Researcher: The target is an SbtR-like C-terminal domain-containing transcriptional regulator from Actinomycetota, possibly just one domain of it, and the design is a 71-residue minibinder.

Target: MENLSATVEDLLATQPPARALRTWFLRLADLIRIKHGLGDALNTATARDVIDATYAPVLGAIRRLLDAGEQAGELRPGLDESDVLLLMGCLWRVPAGTAGKAQADRLIDTVIHALRPA

Starting design: SMSEAEKFLSKLSDEDKKLVEAFVELYIASKDEPFFRALAKKAVFTVMKKHGVDDEEEAEKILKELEELLQ

The predicted pose of the binder on its target:
Amino acid sequence: MENLSATVEDLLATQPPARALRTWFLRLADLIRIKHGLGDALNTATARDVIDATYAPVLGAIRRLLDAGEQAGELRPGLDESDVLLLMGCLWRVPAGTAGKAQADRLIDTVIHALRPA
Amino acid sequence: SMSEAEKFLSKLSDEDKKLVEAFVELYIASKDEPFFRALAKKAVFTVMKKHGVDDEEEAEKILKELEELLQ
Repeated sequence: MENLSATVEDLLATQPPARALRTWFLRLADLIRIKHGLGDALNTATARDVIDATYAPVLGAIRRLLDAGEQAGELRPGLDESDVLLLMGCLWRVPAGTAGKAQADRLIDTVIHALRPA
Repeated sequence: SMSEAEKFLSKLSDEDKKLVEAFVELYIASKDEPFFRALAKKAVFTVMKKHGVDDEEEAEKILKELEELLQ
């Protein structure tokens, strides 16, 4: 838990909050996409237990980033961290390779733009 | 004789073994990224707990052996 908070704090110390959110999600997507076909393994009851156990720390990190963005005026108030996680789910569904990376960049920029204040 | 990690892996279905191996690989790949390293560890410990490894010291030993086995 302490290490999870420290990673987010490091990003916020070096980047504006909306940029930190972008960096964090691209990193998460790279690690979750798991080029080795973990997607098939995630359909088991054990995989659901793992998802449940890891869900809270992930939401906590997103909450911290969203709060920082709101305080800095970069993100709209009232954003729900579970909604943002669902929106960002597209990032680990893009194809491998250069085309998929370009698509992920476009998708996250679209989502971040939608999260900005009116 | 078999290590504790090999004994643990032998209890798992093929699907759960793939899951554990993938998260141990993430744990290895994330040695310099504390958030994702902690997340991978939590994932592996969740599987361990489901299979009767509840003791933290035992779980840490098994994880260390898994890391060595899969490097």

How does the binder sit?

Modeller: Every structure and binding effect here is computed rather than measured. On the binder's third helix, F35 nestles among target L4, T7, W24, V58 and A61, while F36 lies against target R27, L28 and L31. Its second helix runs past target T44, T46, A47, V50 and L31. Binder E33 and K50 form salt bridges with target R27 and D49 respectively.

Researcher: The first round changes the binder by D16L+F23M+E33D+K42Y. D16 hydrogen-bonds to target T46, F23 touches target V50, E33 pairs with target R27, and K42 meets target A53 and P57. What happens?

Modeller: It ranks worse than the start, which remains the incumbent. No reliable pose emerges, and no single change can be blamed.

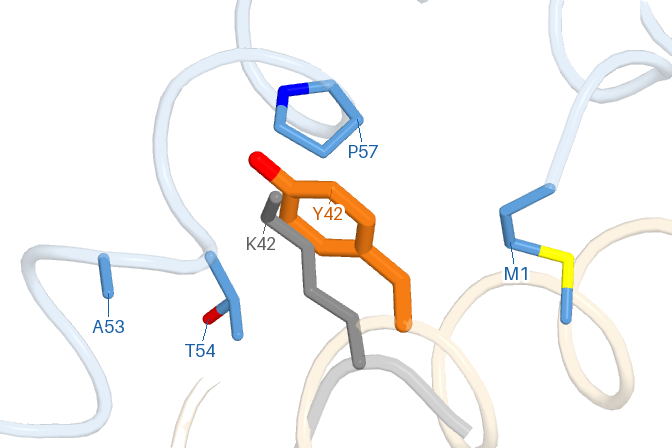
Binder K42Y near target A53, T54 and P57, with the old side chain gray, the new one orange and target residues blue. In every panel, a dashed line is a polar contact in that particular model; the description keeps to bonds found in a majority of the models.

Researcher: And D16A+L19Y+F35Y+K42M? Besides revisiting D16 and K42, it alters L19, against target T46 and A47, and F35, in the pocket by target W24.

Modeller: That scores below the incumbent. Its placement is uncertain, so contacts offer no explanation.

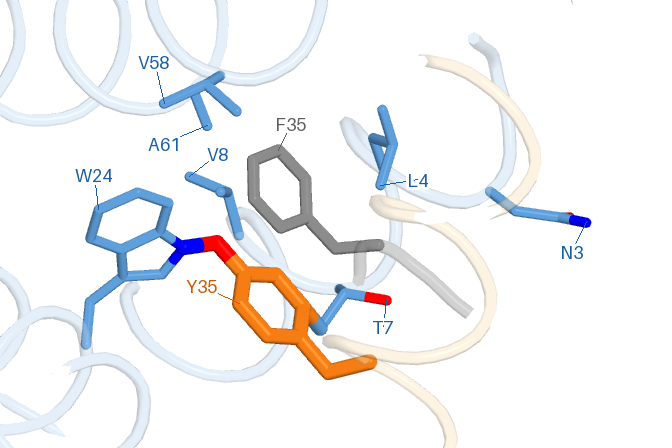
Binder F35Y among target L4, T7, W24, V58 and A61.

Researcher: What about E33K alone, reversing the charge that pairs with target R27?

Modeller: It is predicted to weaken binding. There is no dependable pose, but lysine and arginine would plausibly repel each other.

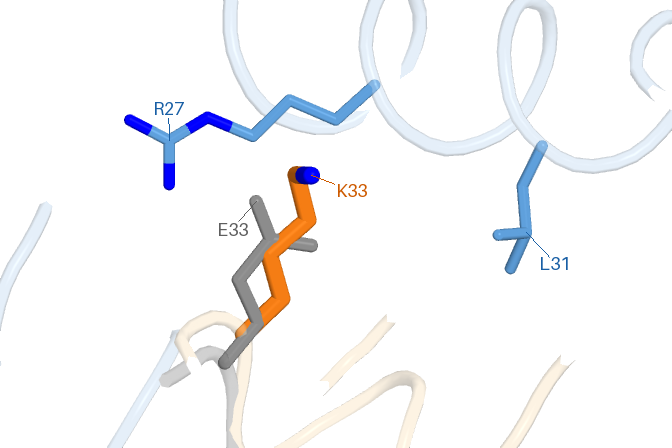
Binder E33K beside target R27 and L31.

Researcher: Next is D16Q+P34E+A43L+T46A. D16 bonds to target T46, P34 touches target N3, A43 grazes target V50 and T54, and the binder's own T46 rests on target D49, V50 and A53.

Modeller: The predicted effect is strongly negative. The binder cannot be placed with confidence, and the changes' effects cannot be separated.

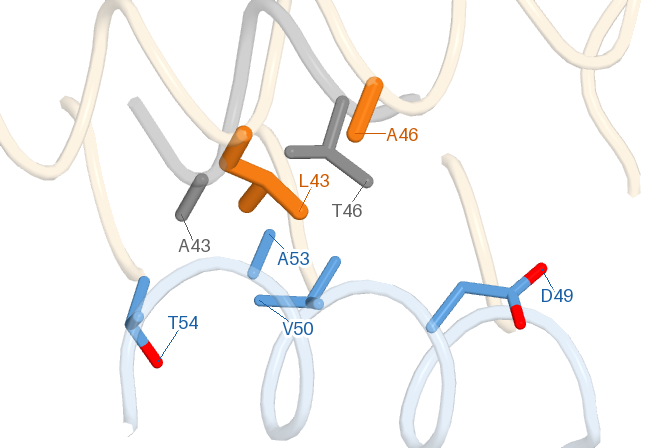
Binder T46A and A43L, overlaid on the earlier pose, near target D49, V50, A53 and T54.

Researcher: How does A29E fare? That second-helix alanine has no consistent target contact.

Modeller: It ranks better and becomes the incumbent. The glutamate has no steady partner either, though binder P34 now touches target A6. The contacts don't really explain the gain.

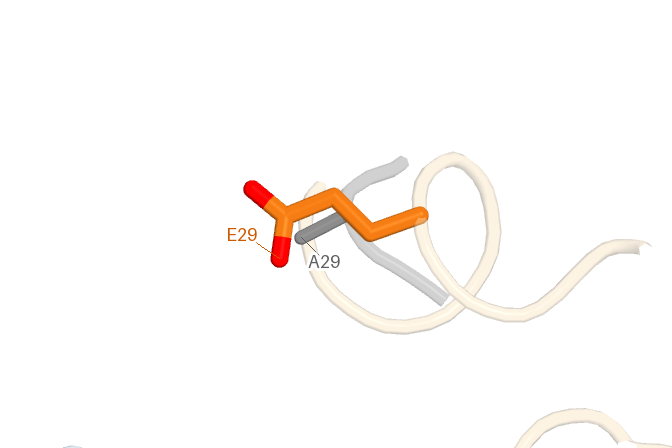
Binder A29E, with no target residue close enough to draw.

Researcher: With E29 carried forward, consider L19A+F23Q+L26F+K50L. L19 touches target T46 and A47, F23 target V50, and L26 target L31, while K50 bonds to target T46 and D49.

Modeller: The modelled interaction gets much weaker, with no trustworthy pose. Losing hydrophobic bulk and a salt bridge together is a possible cause.

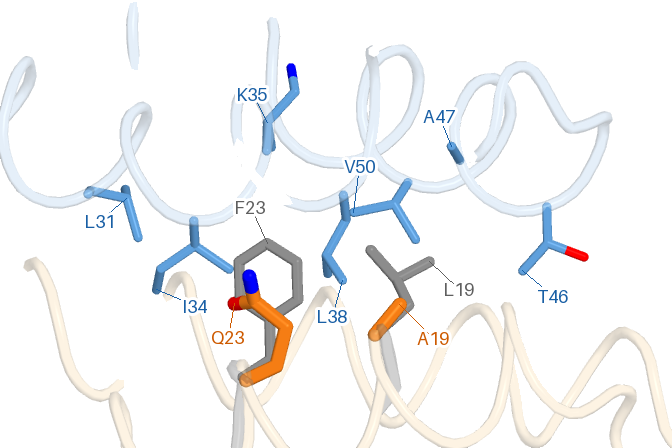
Binder L19A and F23Q, overlaid on the earlier pose, near target L38, T46, A47 and V50.

Researcher: What does F36N do? In the incumbent, that ring lies against target W24, R27, L28 and L31.

Modeller: It ranks worse. Asparagine keeps only target L31, and although binder A38 and L39 gain contacts, F35 loses target P57 and V58. A small polar side chain probably covers this largely hydrophobic patch poorly.

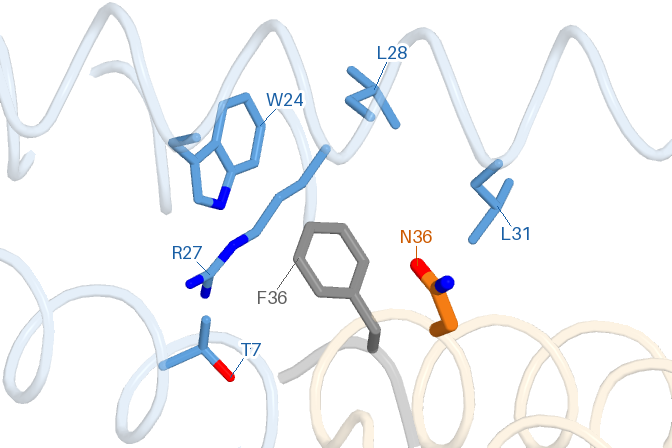
Binder F36N beside target W24, R27, L28 and L31.

Researcher: And next door, F35L? The phenylalanine touches target L4, W24, P57, V58 and A61, and its backbone hydrogen-bonds to target T7.

Modeller: Leucine scores far below the incumbent. The pose is unresolved, but the pocket may need a broader, aromatic side chain.

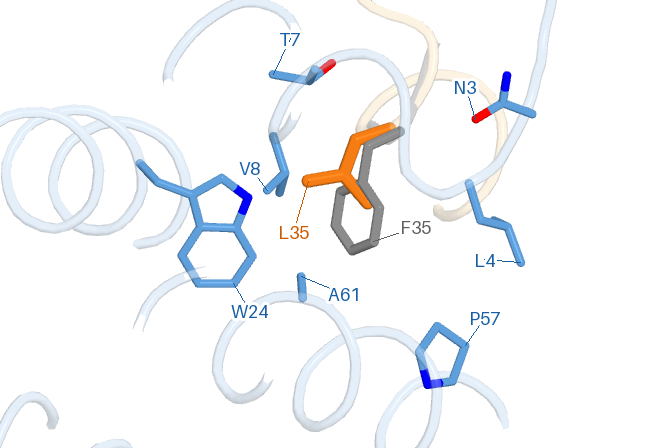
Binder F35L, overlaid on the earlier pose, among target L4, T7, W24, P57 and A61.

Researcher: Then comes E15D+L26I+F35W+K42L. E15 currently has no stable contact, L26 touches target L31, F35 occupies that same pocket, and K42 lies on target A53 and P57.

Modeller: This is predicted to strengthen binding greatly, and all four changes pass into the new incumbent. W35 contacts target L4, T7, V8, W24, V58 and A61, and hydrogen-bonds to the backbone of target L4. D15 reaches target A41 and T44, I26 keeps target L31, and L42 meets target T54. Some contacts go, including K50's hydrogen bond to target T46. Tryptophan's larger ring and NH donor plausibly suit the pocket, but this round cannot apportion credit.

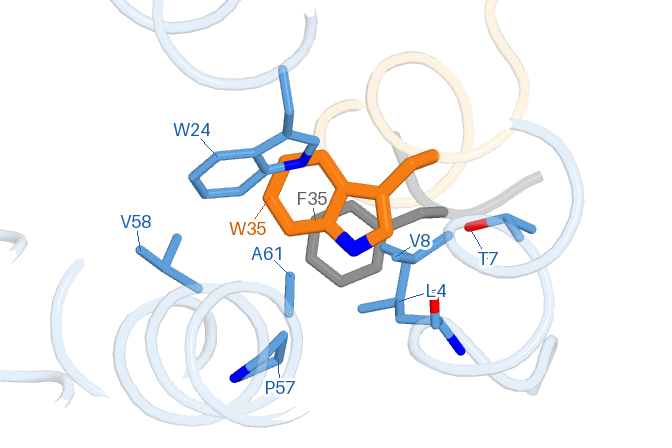
Binder F35W among target L4, T7, V8, W24, V58 and A61.

Researcher: From there, what about D15E+E33D+P34E+W35Y? D15 and W35 sit as you describe, E33 pairs with target R27, and P34 touches target T7.

Modeller: It ranks far worse. Y35 lacks the bond to target L4 and the contacts with target V8 and V58. E15 loses target A41, D33 keeps only the salt bridge, and E34 just brushes target T7. A less well filled pocket may contribute, despite new contacts with target K35 elsewhere.

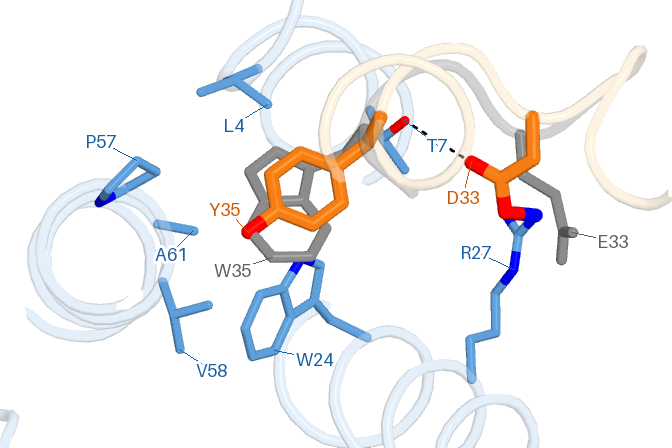
Binder W35Y and E33D near target L4, T7, W24 and R27.

Researcher: How about A22L, where the alanine touches target L38?

Modeller: It scores level with the incumbent, so alanine stays. Leucine additionally reaches target I34 and K35, but covering that surface apparently brings no net benefit.

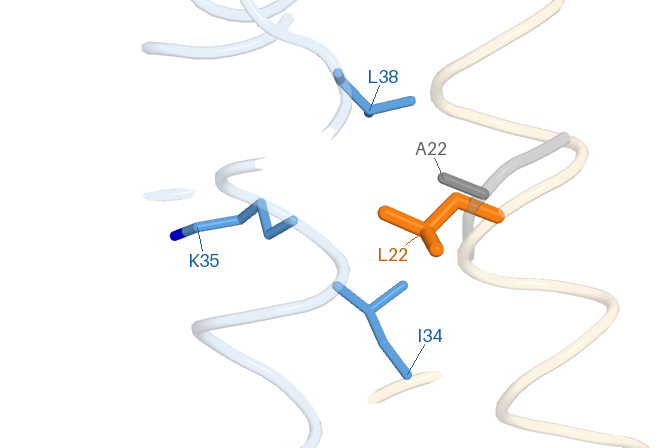
Binder A22L beside target I34, K35 and L38.

Researcher: And E33Y, replacing the glutamate that both leans on and pairs with target R27?

Modeller: The predicted effect is about neutral, and E33 is kept. Tyrosine still lies against target R27, without a salt bridge. That suggests the bridge is dispensable, and that lysine's earlier problem is its positive charge.

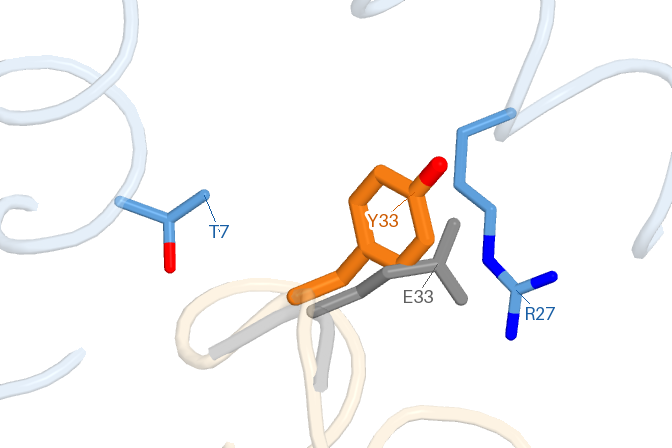
Binder E33Y beside target T7 and R27.

Researcher: What does D16Q do by itself? The aspartate touches and hydrogen-bonds to target T46.

Modeller: It is predicted to weaken binding sharply. Glutamine keeps both interactions, and the binder even gains contacts with target K35 and E2, so the contacts leave this unexplained. Aspartate's short reach or its charge may matter.

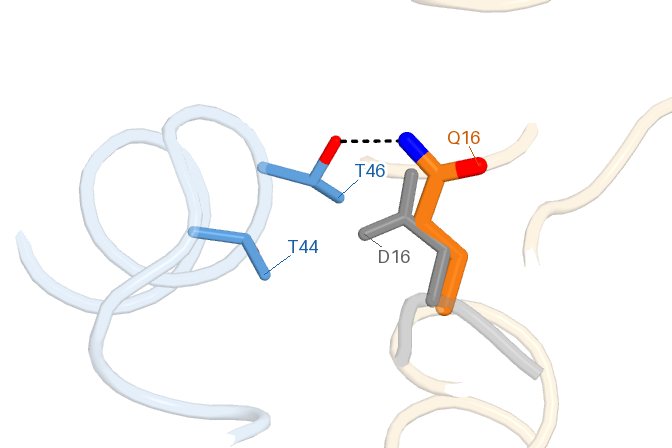
Binder D16Q beside target T44 and T46.

Researcher: Take D16E+E33D+L39Y+F45L. The old residues contact target T46, R27, T54 and M1 respectively.

Modeller: That lands far below the incumbent. Y39 hydrogen-bonds to target T54 and adds target L4 and V58, and D33 holds target R27. But E16 loses its hydrogen bond, L45 loses target M1, and W35 loses its bond to target L4. The bulky tyrosine might displace its neighbours, though it isn't tested alone.

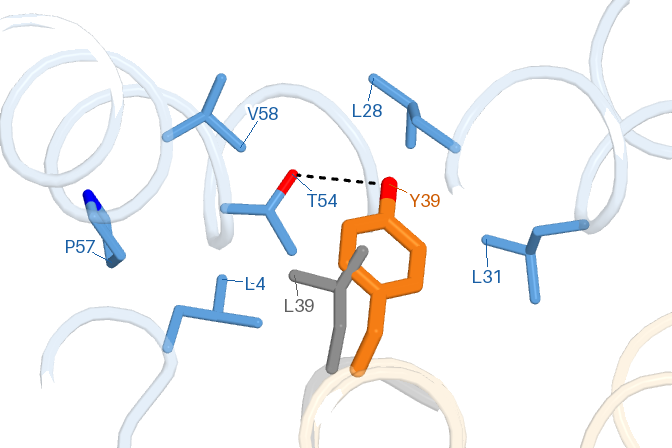
Binder L39Y near target L4, T54 and V58.

Researcher: What of D16S+A22Q+F23L+A43N? D16 bonds to target T46, A22 meets target L38, and F23 rests on target V50, which A43 only skims.

Modeller: The modelled interaction becomes far weaker, and no clear pose emerges. Polar amides may be unsuited to these hydrophobic neighbours, but replacing D16 or F23 could also be responsible.

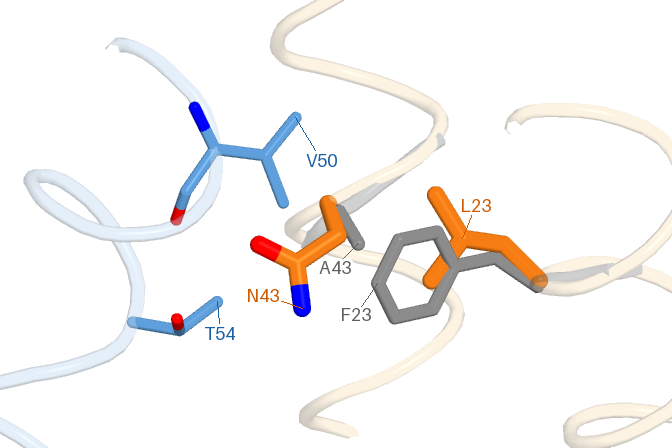
Binder F23L and A43N, overlaid on the earlier pose, beside target V50 and T54.

Researcher: And S3E+D15E+E33D+W35F? S3 has no steady partner, D15 touches target A41 and T44, E33 pairs with target R27, and W35 fills the pocket by target L4.

Modeller: It ranks worse. E3 finds no lasting contact, E15 loses target A41, and D33 retains its salt bridge. F35 gives up target V8 and V58 and the bond to target L4. That fits a preference for tryptophan without isolating it.

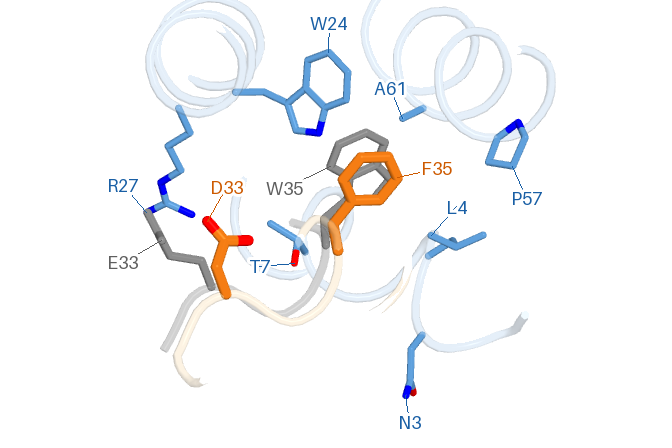
Binder W35F and E33D near target L4, T7, W24 and R27.

Researcher: Next, I26F+F36E+A38F+T46W. I26 touches target L31, F36 the patch around target L28, A38 target L4, and binder T46 target D49, V50 and A53.

Modeller: The predicted effect is heavily negative. With no credible pose, crowding from the new rings and a charge on the hydrophobic patch are only possible explanations.

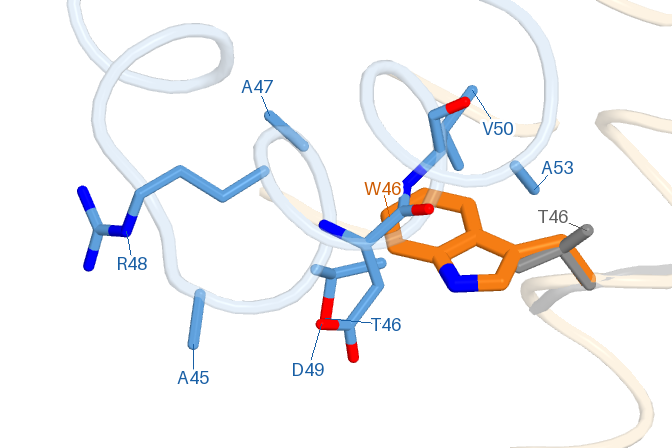
Binder T46W, overlaid on the earlier pose, near target D49, V50 and A53.

Researcher: How does K50Y compare? The lysine forms a salt bridge with target D49.

Modeller: It scores far below the incumbent. Tyrosine lies against target A45 and T46 instead, which probably cannot make up for the lost charge pairing.

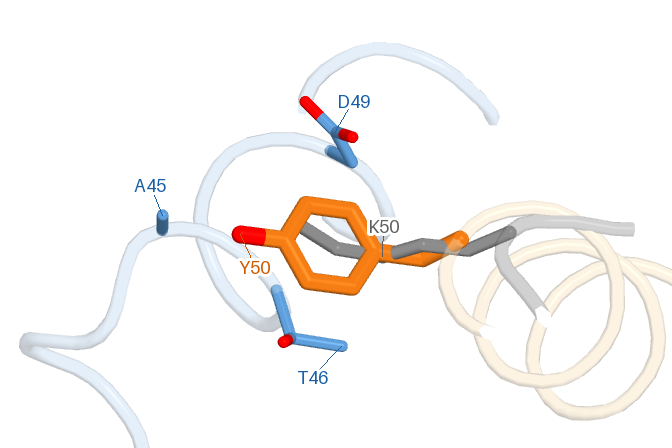
Binder K50Y beside target A45, T46 and D49.

Researcher: And W35L? The tryptophan bonds to the backbone of target L4 and spans the pocket from target V8 to A61.

Modeller: Predicted binding weakens greatly. Leucine reaches only target L4, T7 and W24, the hydrogen bond disappears, and binder F36 loses target W24. This lone change shows that position 35 matters, probably because a large ring is needed to fill the pocket.

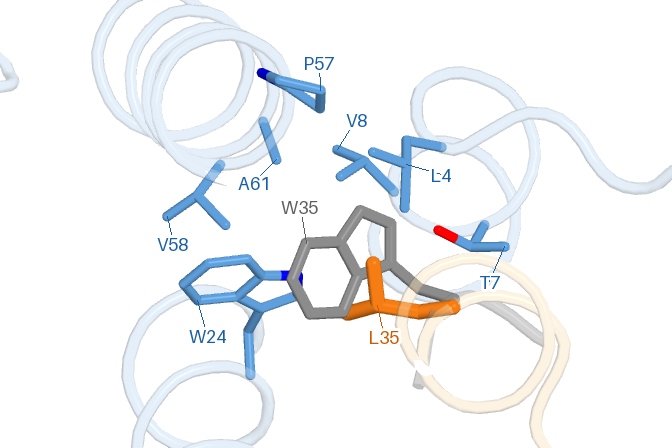
Binder W35L among target L4, T7, V8, W24, V58 and A61.

Researcher: Which design is best overall?

Modeller: The one carrying E15D+L26I+A29E+F35W+K42L. It ranks far better than the start, and its interface is predicted with confidence.

Final design: SMSEAEKFLSKLSDDDKKLVEAFVEIYIESKDEPWFRALAKLAVFTVMKKHGVDDEEEAEKILKELEELLQ

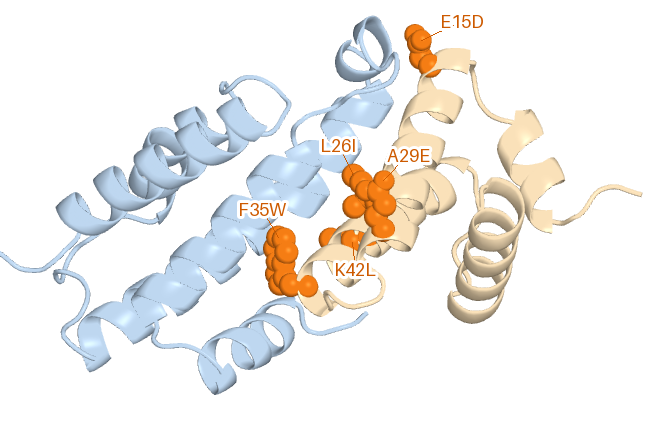
The final complex, with the target pale blue, the binder pale orange and side chains that differ from the start as orange spheres.

Researcher: So what does this target want from a binder?

Modeller: The predictions favor an aromatic core: tryptophan at binder position 35, filling the pocket lined by target L4, V8, W24 and V58 and donating a hydrogen bond to the target's backbone, with phenylalanine at 36 covering target W24, R27, L28 and L31. Further along, they favor aspartate at 16 against target T46 and lysine at 50 against target D49. Binder E29 helps for unclear reasons, while D15, I26 and L42 are supported only as a group with W35. Binder L19, F23, L39 and T46 line the interface but are never varied alone.

There is room for leucine at binder position 22 and tyrosine at 33, without predicted gain. The substitutions to avoid, on these predictions, are leucine at 35, a small polar residue such as asparagine at 36, glutamine at 16, tyrosine at 50, and a positive charge at 33 facing target R27.